Nanobody recognition of a MafI family immunity protein

The starting design was a nanobody (VHH) of 120 residues, modelled against a helical surface of a MafI family immunity protein from Enterobacteriaceae. All structures and binding effects described here were computed rather than measured, and may be mistaken.

Target sequence: MNNIMMMARLRELMVIFIHQRSIPEKAADALRFCQENIPEDQVSIGVYGEYLEIIEQVQFIADEQNHIAPDDMLSYAGEVMISILMLYERLGANIAIDDLMQHSRRFNH

Starting nanobody: QLQLVESGGGLVQAGGSLRLSCTASGRTYYMGWFRQGPGKEREFVARIFDPSGHTYYADSVKGRFTISRDNAKNTLYLQMNSLKSEDTAVYYCAANSRFIHNAGEELASWGKGTRVTVSS

Predicted structure:
């Protein structure tokens, strides 16, 4: 999966968290989305660790047996959205760096 | 202020085993081990997401090292088996006190390190 494709998937993932459902239900929807649209074996090695951290955090929120207090639940959901955004930003930066490197090679010729 | 105290370092023969421990003074969400060998940069070894117990390992230690946690004692362990001379390093415990790892600021707290020497 290339960086542009993964960024599009991360935008869809962020949209799931703004739906009008309970936070555990949104987290469960997000996990299904990730399993179907961002499989771990298609994530590039450079961002693999960050992606799996997001999955761990979403899995923890989705499991209602963890009995997360309401204030913590709200805070955790907000922090997960920040993690998704930071991964999105990193992928965007990687695209910009690759584009600059391509232009640099052209100028050196 | 999150404080981390490592223990368990020492001298061990190649092929041997050693268990490192790290006790945290407060709540943690991610805990892990890093190491710095002679003349090398600090490198990732393993980490655990405390709430679920989910783990990651660097490729160089997979199958030989096991990270684990005792939540009641707030203590992280690294069981190191089949040790090689390349494993010689100062091992650092690291942890954060926030639910996410990448909250915009460096949030990791670090121990002082414990030295592991693997002799041939």
């Amino acid at each position: 999966m290339n960086n542009i494709m993964m960024m599009a998937r991360l935008r869809e993932l962020m949209v799931i968290f703004i739906h009008q459902r309970s936070i555990p239900e949104k987290a469960a929807d997000a996990l299904r989305f990730c399993q179907e649209n961002i499989p771990e074996d298609q994530v590039s090695i450079g961002v693999y660790g960050e992606y799996l951290e997001i999955i761990e955090q979403v899995q923890f929120i989705a499991d209602e047996q963890n009995h997360i207090a309401p204030d913590d639940m709200l805070s955790y959901a907000g922090e997960v959205m920040i993690s998704i955004l930071m991964l999105y930003e990193r992928l965007g930066a990687n695209i910009a760096i690759d584009d600059l490197m391509q232009h640099s090679r052209r100028f050196n010729h | 202020q999150l404080q981390l105290v490592e223990s368990g370092g020492g001298l061990v023969q190649a092929g041997g085993s050693l268990r490192l421990s790290c006790t945290a003074s407060g709540r943690t969400y991610y805990m892990g081990w890093f190491r710095q060998g002679p003349g090398k940069e600090r490198e990732f070894v393993a980490r655990i997401f405390d709430p679920s117990g989910h783990t990651y390992y660097a490729d160089s230690v997979k199958g030989r090292f096991t990270i684990s946690r005792d939540n009641a004692k707030n203590t992280l362990y690294l069981q190191m088996n089949s040790l090689k001379s390349e494993d010689t390093a100062v091992y650092y415990c690291a942890a954060n006190s926030r639910f996410i790892h990448n909250a915009g600021e460096e949030l990791a707290s670090w121990g002082k390190g414990t030295r592991v020497t693997v002799s041939s």

Residues are numbered sequentially along each chain, without an antibody scheme. The nanobody's Phe99 lay among target Gln57, Phe60, Ile61, Tyr76, Glu79 and Val80, and its neighbour Ile100 met target Gln57, Glu79 and Ile82. Binder Arg47 formed salt bridges with target Glu53 and Glu56, an acidic patch that also received hydrogen bonds from binder Tyr30, His54 and His101. Binder Phe49 and Pro51 rested against target Phe60, while binder Arg27 and Tyr29 hydrogen-bonded to target Tyr76.

Every mutation was in the nanobody. Each mutant was made from, and compared with, the working design, meaning the best sequence up to that point.

1. Ile100Phe was predicted to be very harmful. Isoleucine had fitted against target Gln57, Glu79 and Ile82, whereas the mutant could not be placed reliably on the target. A rigid aromatic ring probably suited this space less well than a branched aliphatic chain. The starting sequence remained the working design.

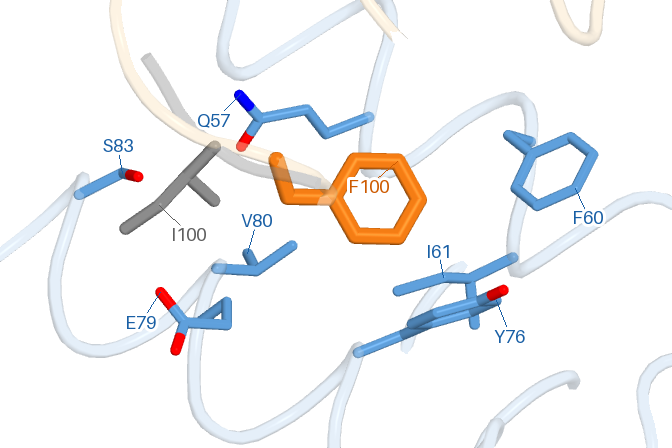
Ile100Phe near target Gln57, Glu79 and Ser83, with the old side chain in gray, the new one in orange and target residues in blue. These views use one predicted model apiece and draw its polar contacts as dashes; a bond that most other predictions lack is treated as absent in the text.

2. Phe99Arg with Ile100Leu scored far below the working design. No dependable complex emerged. Arginine put a charge where phenylalanine had met the nonpolar surfaces of target Phe60, Ile61 and Val80, a plausible cost, although its effect was not separated from that of the leucine.

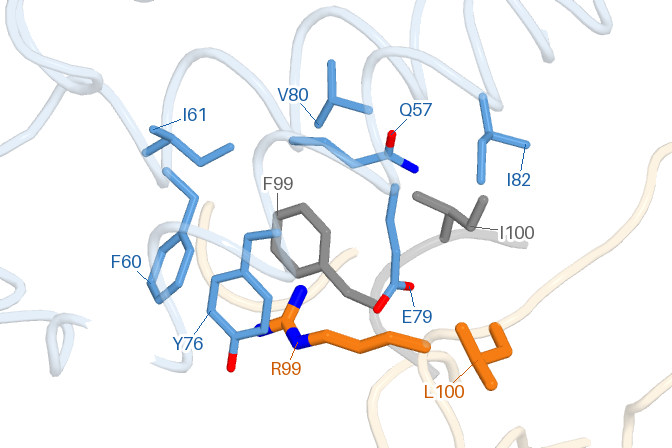
Phe99Arg and Ile100Leu overlaid on the earlier pose, with target Phe60, Tyr76, Glu79 and Ile82.

3. The predicted effect of Arg47Lys was strongly negative. Arginine had bridged target Glu53 and Glu56, and with lysine the nanobody's position became uncertain. Since the positive charge was preserved, the site seemed to need the reach and shape of the guanidinium group, which can engage neighbouring carboxylates at once.

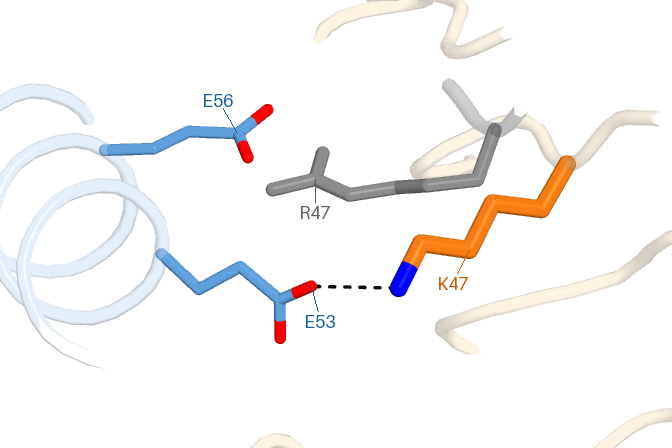
Arg47Lys beside target Glu53 and Glu56.

4. His54Ser was predicted to be helpful, and the mutant became the working design. Serine hydrogen-bonded to target Glu56 and lay against it, just as histidine had, so the contacts did not explain the gain. A small hydroxyl side chain may simply have made the bond with less crowding.

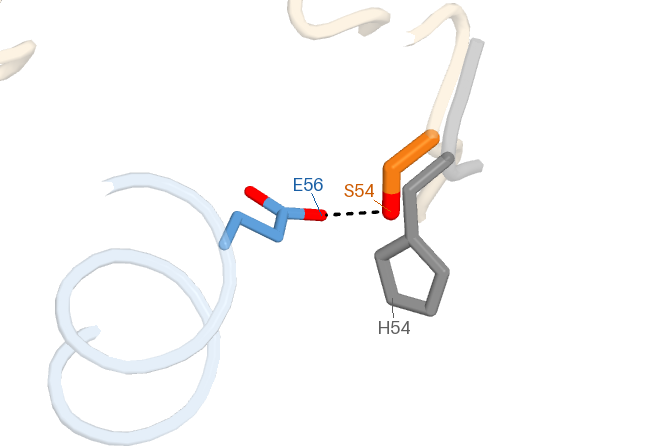
His54Ser beside target Glu56.

5. Pro51Ile was expected to hurt severely. Proline had rested on the ring of target Phe60, and the mutant had no well-defined binding mode. Isoleucine is also nonpolar, which suggested that proline's compact shape, or its restraint of the loop backbone, mattered more than hydrophobicity alone.

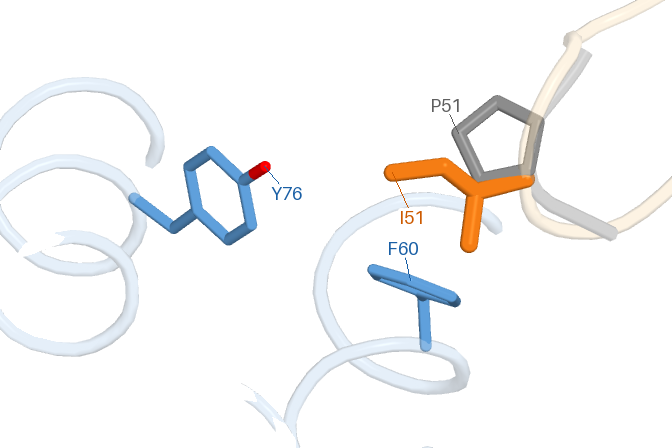
Pro51Ile overlaid on the earlier pose, near target Phe60 and Tyr76.

6. Phe99Met with Asn102Phe scored above the working design, and both mutations were carried forward. Methionine kept the packing against target Gln57, Phe60, Ile61 and Tyr76, though not Glu79 and Val80. Binder residue 102 exchanged contact with target Met86 for a hydrogen bond from its backbone to target Glu53. Binder Tyr30 gained a bond to that glutamate's backbone, while binder Ile100 lost touch with target Gln57 and Ile82. The loop appeared to have resettled, but neither mutation could be credited alone.

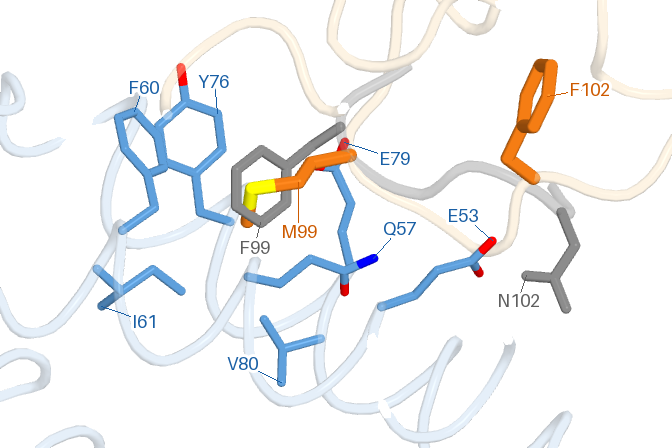
Phe99Met and Asn102Phe with target Glu53, Gln57, Phe60 and Tyr76.

7. Tyr56Lys had a large negative predicted effect. Tyrosine had covered target Tyr48, Gly49 and Leu52, whereas lysine only grazed Leu52. Farther away, binder Tyr29 lost its hydrogen bond to target Tyr76. Despite the acidic residues nearby, this uncharged patch apparently preferred a broad ring to a flexible cation.

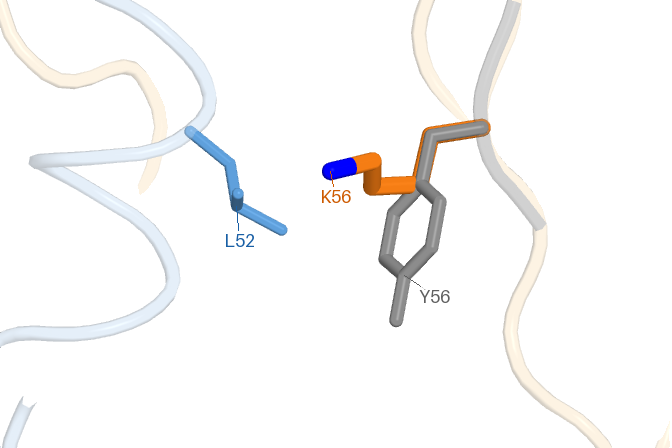
Tyr56Lys near target Leu52, with the previous binder overlaid on the new pose.

8. Met99Phe with Ile100Phe was predicted to be harmful. The restored Phe99 merely brushed target Glu79, without methionine's contacts around target Phe60 and Tyr76. Binder residue 100 still met Glu79, but binder His101 lost its backbone hydrogen bond to target Ser83. Adjacent rings may have been difficult to seat together.

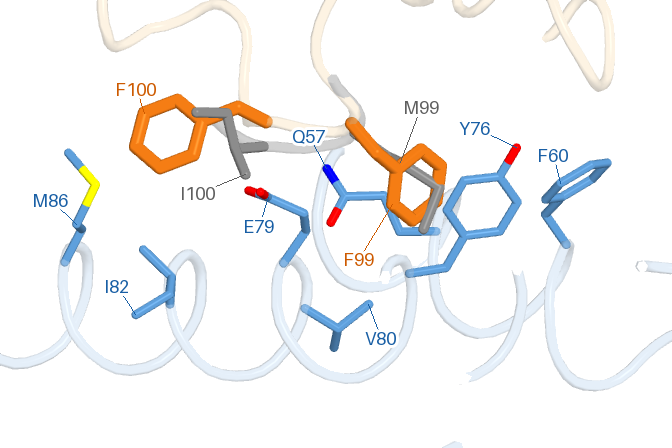
Met99Phe and Ile100Phe among target Phe60, Tyr76, Glu79 and Ile82.

9. The mutant carrying Tyr30Arg and Ile100Phe scored far below the working design. Tyrosine had hydrogen-bonded to target Glu56, Gln57 and the backbone of Glu53, and no trustworthy arrangement replaced that network. Because Ile100Phe had already fared badly alone, the arginine's share of the loss was unclear.

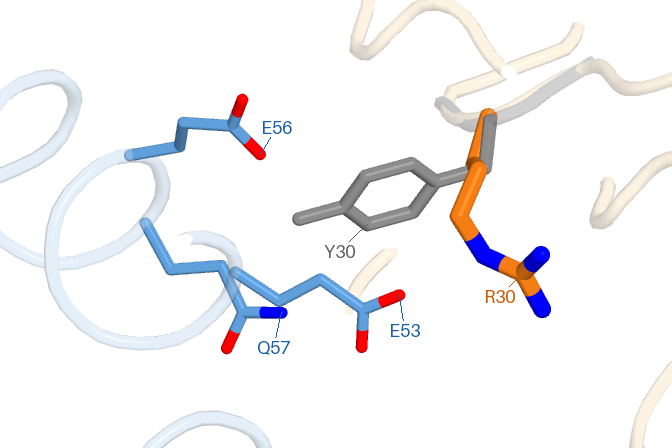
Tyr30Arg overlaid on the earlier pose, with target Glu53, Glu56 and Gln57.

10. Met99Phe together with His101Pro was expected to hurt. Histidine had hydrogen-bonded to target Glu53 and, through its backbone, to target Ser83. Proline, which has no hydrogen bond donor, made only glancing contact with target Glu50 and Glu53. Binder Phe99 met target Glu79 but missed methionine's other partners, so either mutation could have contributed.

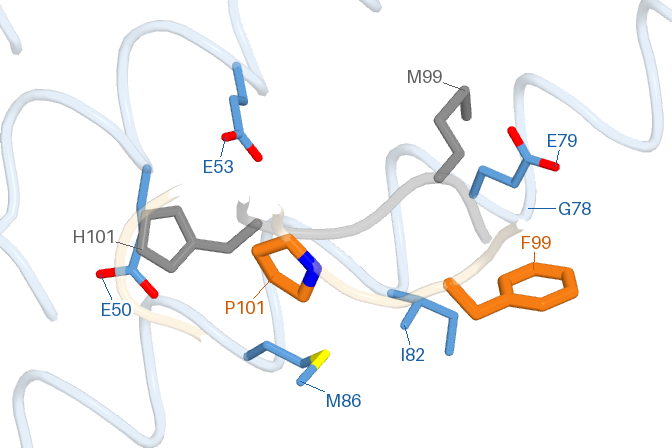
Met99Phe and His101Pro near target Glu50, Glu53 and Glu79, with the previous binder overlaid on the new pose.

11. For Phe49Ala with Phe102Asn, the predicted effect was strongly negative. The mutant found no convincing position on the target. Alanine was presumably too short to replace a ring that had spanned target Glu56, Gln57 and Phe60, although the return to asparagine at binder position 102 may also have carried a cost.

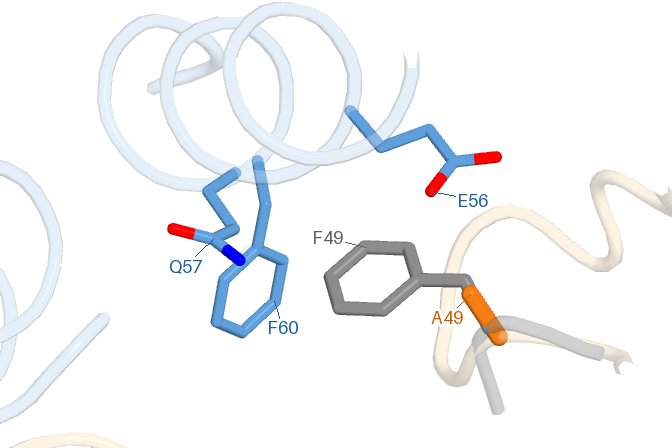
Phe49Ala overlaid on the earlier pose, with target Glu56, Gln57 and Phe60.

12. Arg47Tyr with Ser54Arg was predicted to be very harmful. Tyrosine could not reproduce the salt bridges to target Glu53 and Glu56, and the complex was too uncertain to interpret. An arginine in place of the serine that had bonded to Glu56 did not compensate, suggesting that the placement of the charge mattered.

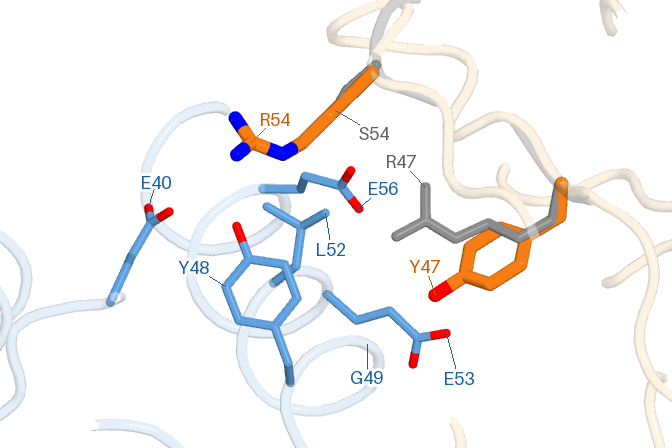
Arg47Tyr and Ser54Arg overlaid on the earlier pose, near target Leu52, Glu53 and Glu56.

13. Ile100Leu with His101Thr had a positive predicted effect, and this mutant became the working design. Leucine reached target Ile82 as well as Glu79. Threonine gave up histidine's hydrogen bond to target Glu53 and contact with Met86, but bonded to target Glu50, nestled against Glu50, Glu53 and Ser83, and kept the backbone bond to Ser83. Binder Ala103 also came against Glu50. Together the mutations seemed to fit the loop more closely to the helices.

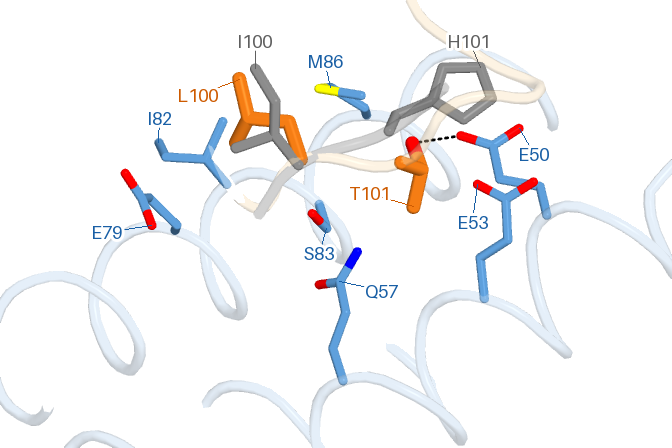
Ile100Leu and His101Thr with target Glu50, Glu53, Glu79, Ile82 and Ser83.

14. Arg27Lys with Tyr56Glu scored far below the working design. Arginine had hydrogen-bonded to target Tyr76 and tyrosine had covered the patch around target Leu52; the mutant's contacts could not be assigned with confidence. Glutamate removed the ring and brought negative charge toward an acidic surface, a likely penalty that was not tested apart from the lysine.

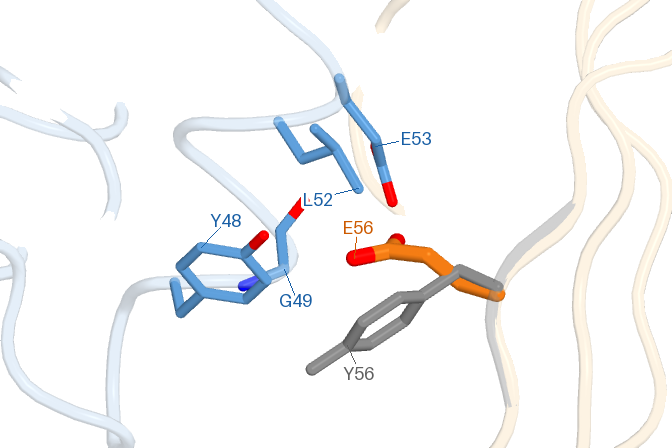
Tyr56Glu overlaid on the earlier pose, with target Tyr48, Gly49, Leu52 and Glu53.

15. Met99Phe with Gly104Asp was expected to hurt. Phenylalanine added contacts with target Ile61 and Val80, while aspartate, like glycine, only skimmed target Met86 and Arg90. However, binder residue 99 no longer made its backbone hydrogen bond to target Glu79, and binder Thr101 lost its bond to target Glu50. These polar losses may have outweighed the broader packing.

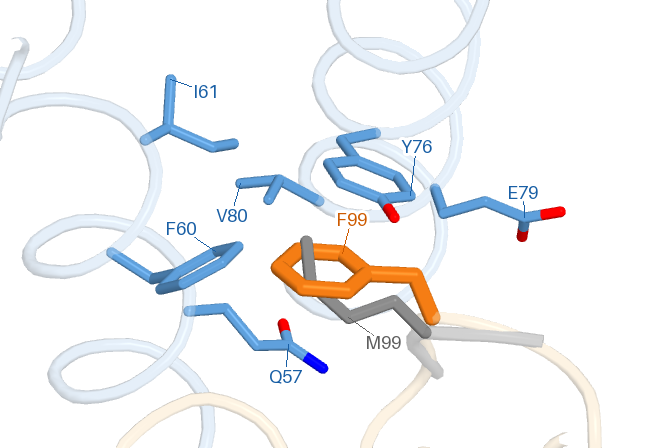
Met99Phe among target Gln57, Phe60, Ile61, Tyr76, Glu79 and Val80.

16. Phe102His with Gly104Tyr was predicted to be very harmful. Both new side chains found partners: histidine lay against target Glu53 with a hydrogen bond, and tyrosine met target Met86 more fully than glycine had. Yet binder Thr101 lost its bonds to target Glu50 and Ser83, so the local gains seemed to come at the expense of the loop's existing fit.

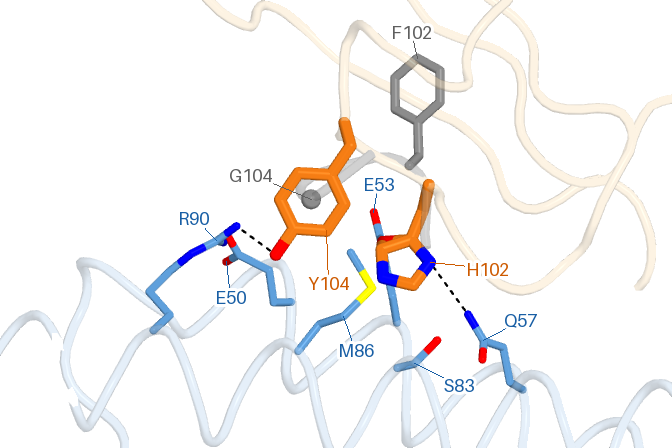
Phe102His and Gly104Tyr near target Glu53, Met86 and Arg90, with the previous binder overlaid on the new pose.

17. The predicted effect of Tyr29Arg with Ala103Val was negative and large. No reliable docking geometry remained. Tyrosine had both touched and hydrogen-bonded to target Tyr76, while alanine had sat against target Glu50 with its backbone bonded to target Glu53. Loss of the aromatic contact or crowding by the branched valine could each have been responsible.

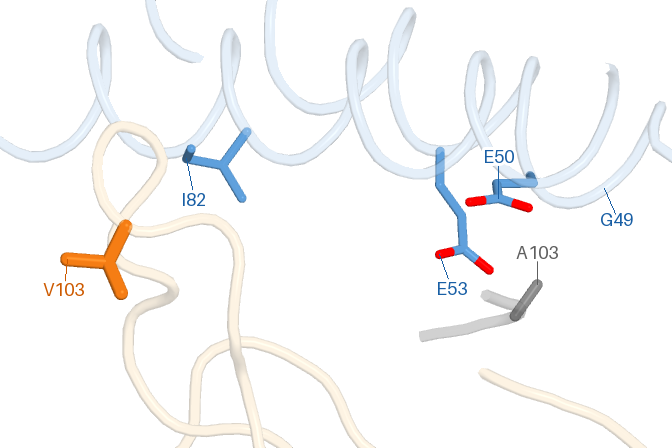
Ala103Val overlaid on the earlier pose, near target Gly49, Glu50 and Glu53.

18. Leu100Trp with Gly104Pro scored below the working design. Tryptophan retained leucine's contacts with target Glu79 and Ile82, and proline made no lasting contact. Elsewhere, binder Arg47 lost its salt bridge to target Glu53, and binder Thr101 switched its hydrogen bond from target Glu50 to Glu53. The larger ring or the stiffer backbone may have disturbed this polar network.

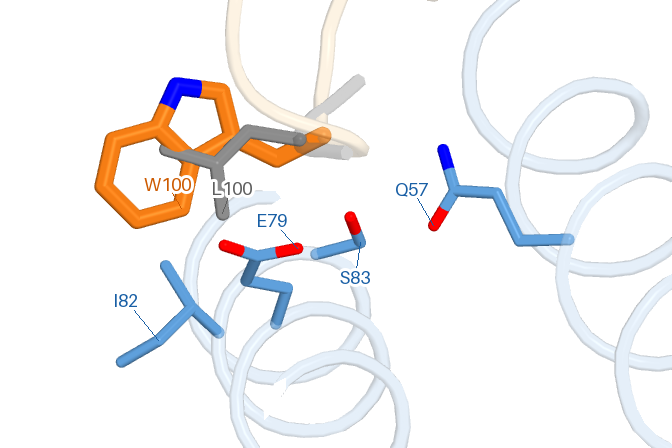
Leu100Trp with target Gln57, Glu79, Ile82 and Ser83.

19. Pro51Glu with Gly104Tyr was expected to hurt greatly. The mutant's placement on the target was unresolved. Glutamate put a charge where proline had met target Phe60, and tyrosine added bulk where glycine had scarcely reached target Met86 and Arg90. Earlier mutants at each position had also fared poorly, so neither mutation could be singled out.

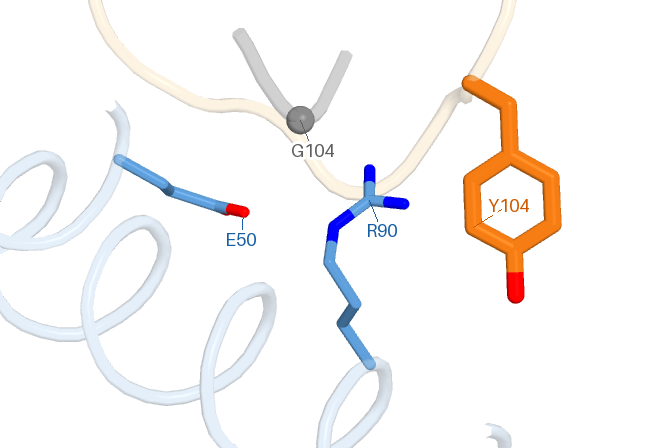
Gly104Tyr overlaid on the earlier pose, near target Glu50 and Arg90.

The best design overall was mutant 13, which scored far above the start and had a confidently predicted interface. It carried His54Ser, Phe99Met, Ile100Leu, His101Thr and Asn102Phe.

Final nanobody: QLQLVESGGGLVQAGGSLRLSCTASGRTYYMGWFRQGPGKEREFVARIFDPSGSTYYADSVKGRFTISRDNAKNTLYLQMNSLKSEDTAVYYCAANSRMLTFAGEELASWGKGTRVTVSS

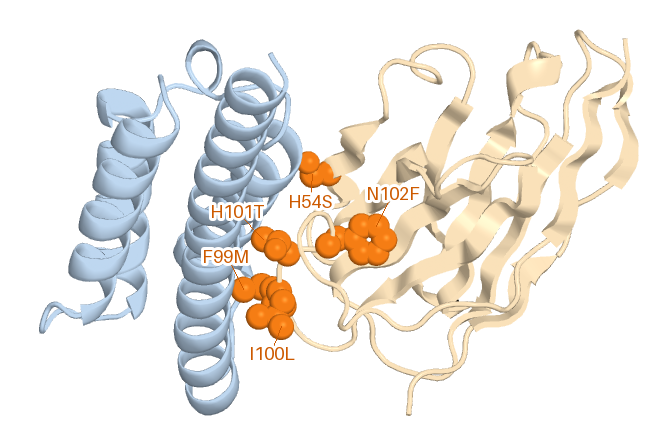
The whole final complex, with the target in pale blue, the binder in pale orange and the side chains that differ from the start as orange spheres.

The predictions favored a binder that met the target's acidic patch with precisely placed partners: arginine at binder position 47 for target Glu53 and Glu56, supported by a small hydroxyl side chain at 54 and tyrosine at 30. Around these, they favored rings against the target's uncharged surfaces, with binder Phe49 and Pro51 on target Phe60, binder Tyr56 on target Tyr48 and Leu52, and binder Tyr29, alongside Arg27, on target Tyr76. Of these positions, only 47, 51, 54 and 56 were tested singly.

In the binder's long loop, the preferred combination was flexible, nonpolar methionine at 99, aliphatic leucine at 100, threonine at 101 to engage target Glu50 and Ser83, and phenylalanine and alanine at 102 and 103, whose backbones bonded to target Glu53. Most of that evidence came from paired mutations. The predictions argued against replacing binder Arg47, even with lysine, and against charged residues at the nonpolar contacts. They also disfavored every mutant with an aromatic residue at 100 or a substitute for Gly104, as well as extra packing gained at the cost of the loop's hydrogen bonds.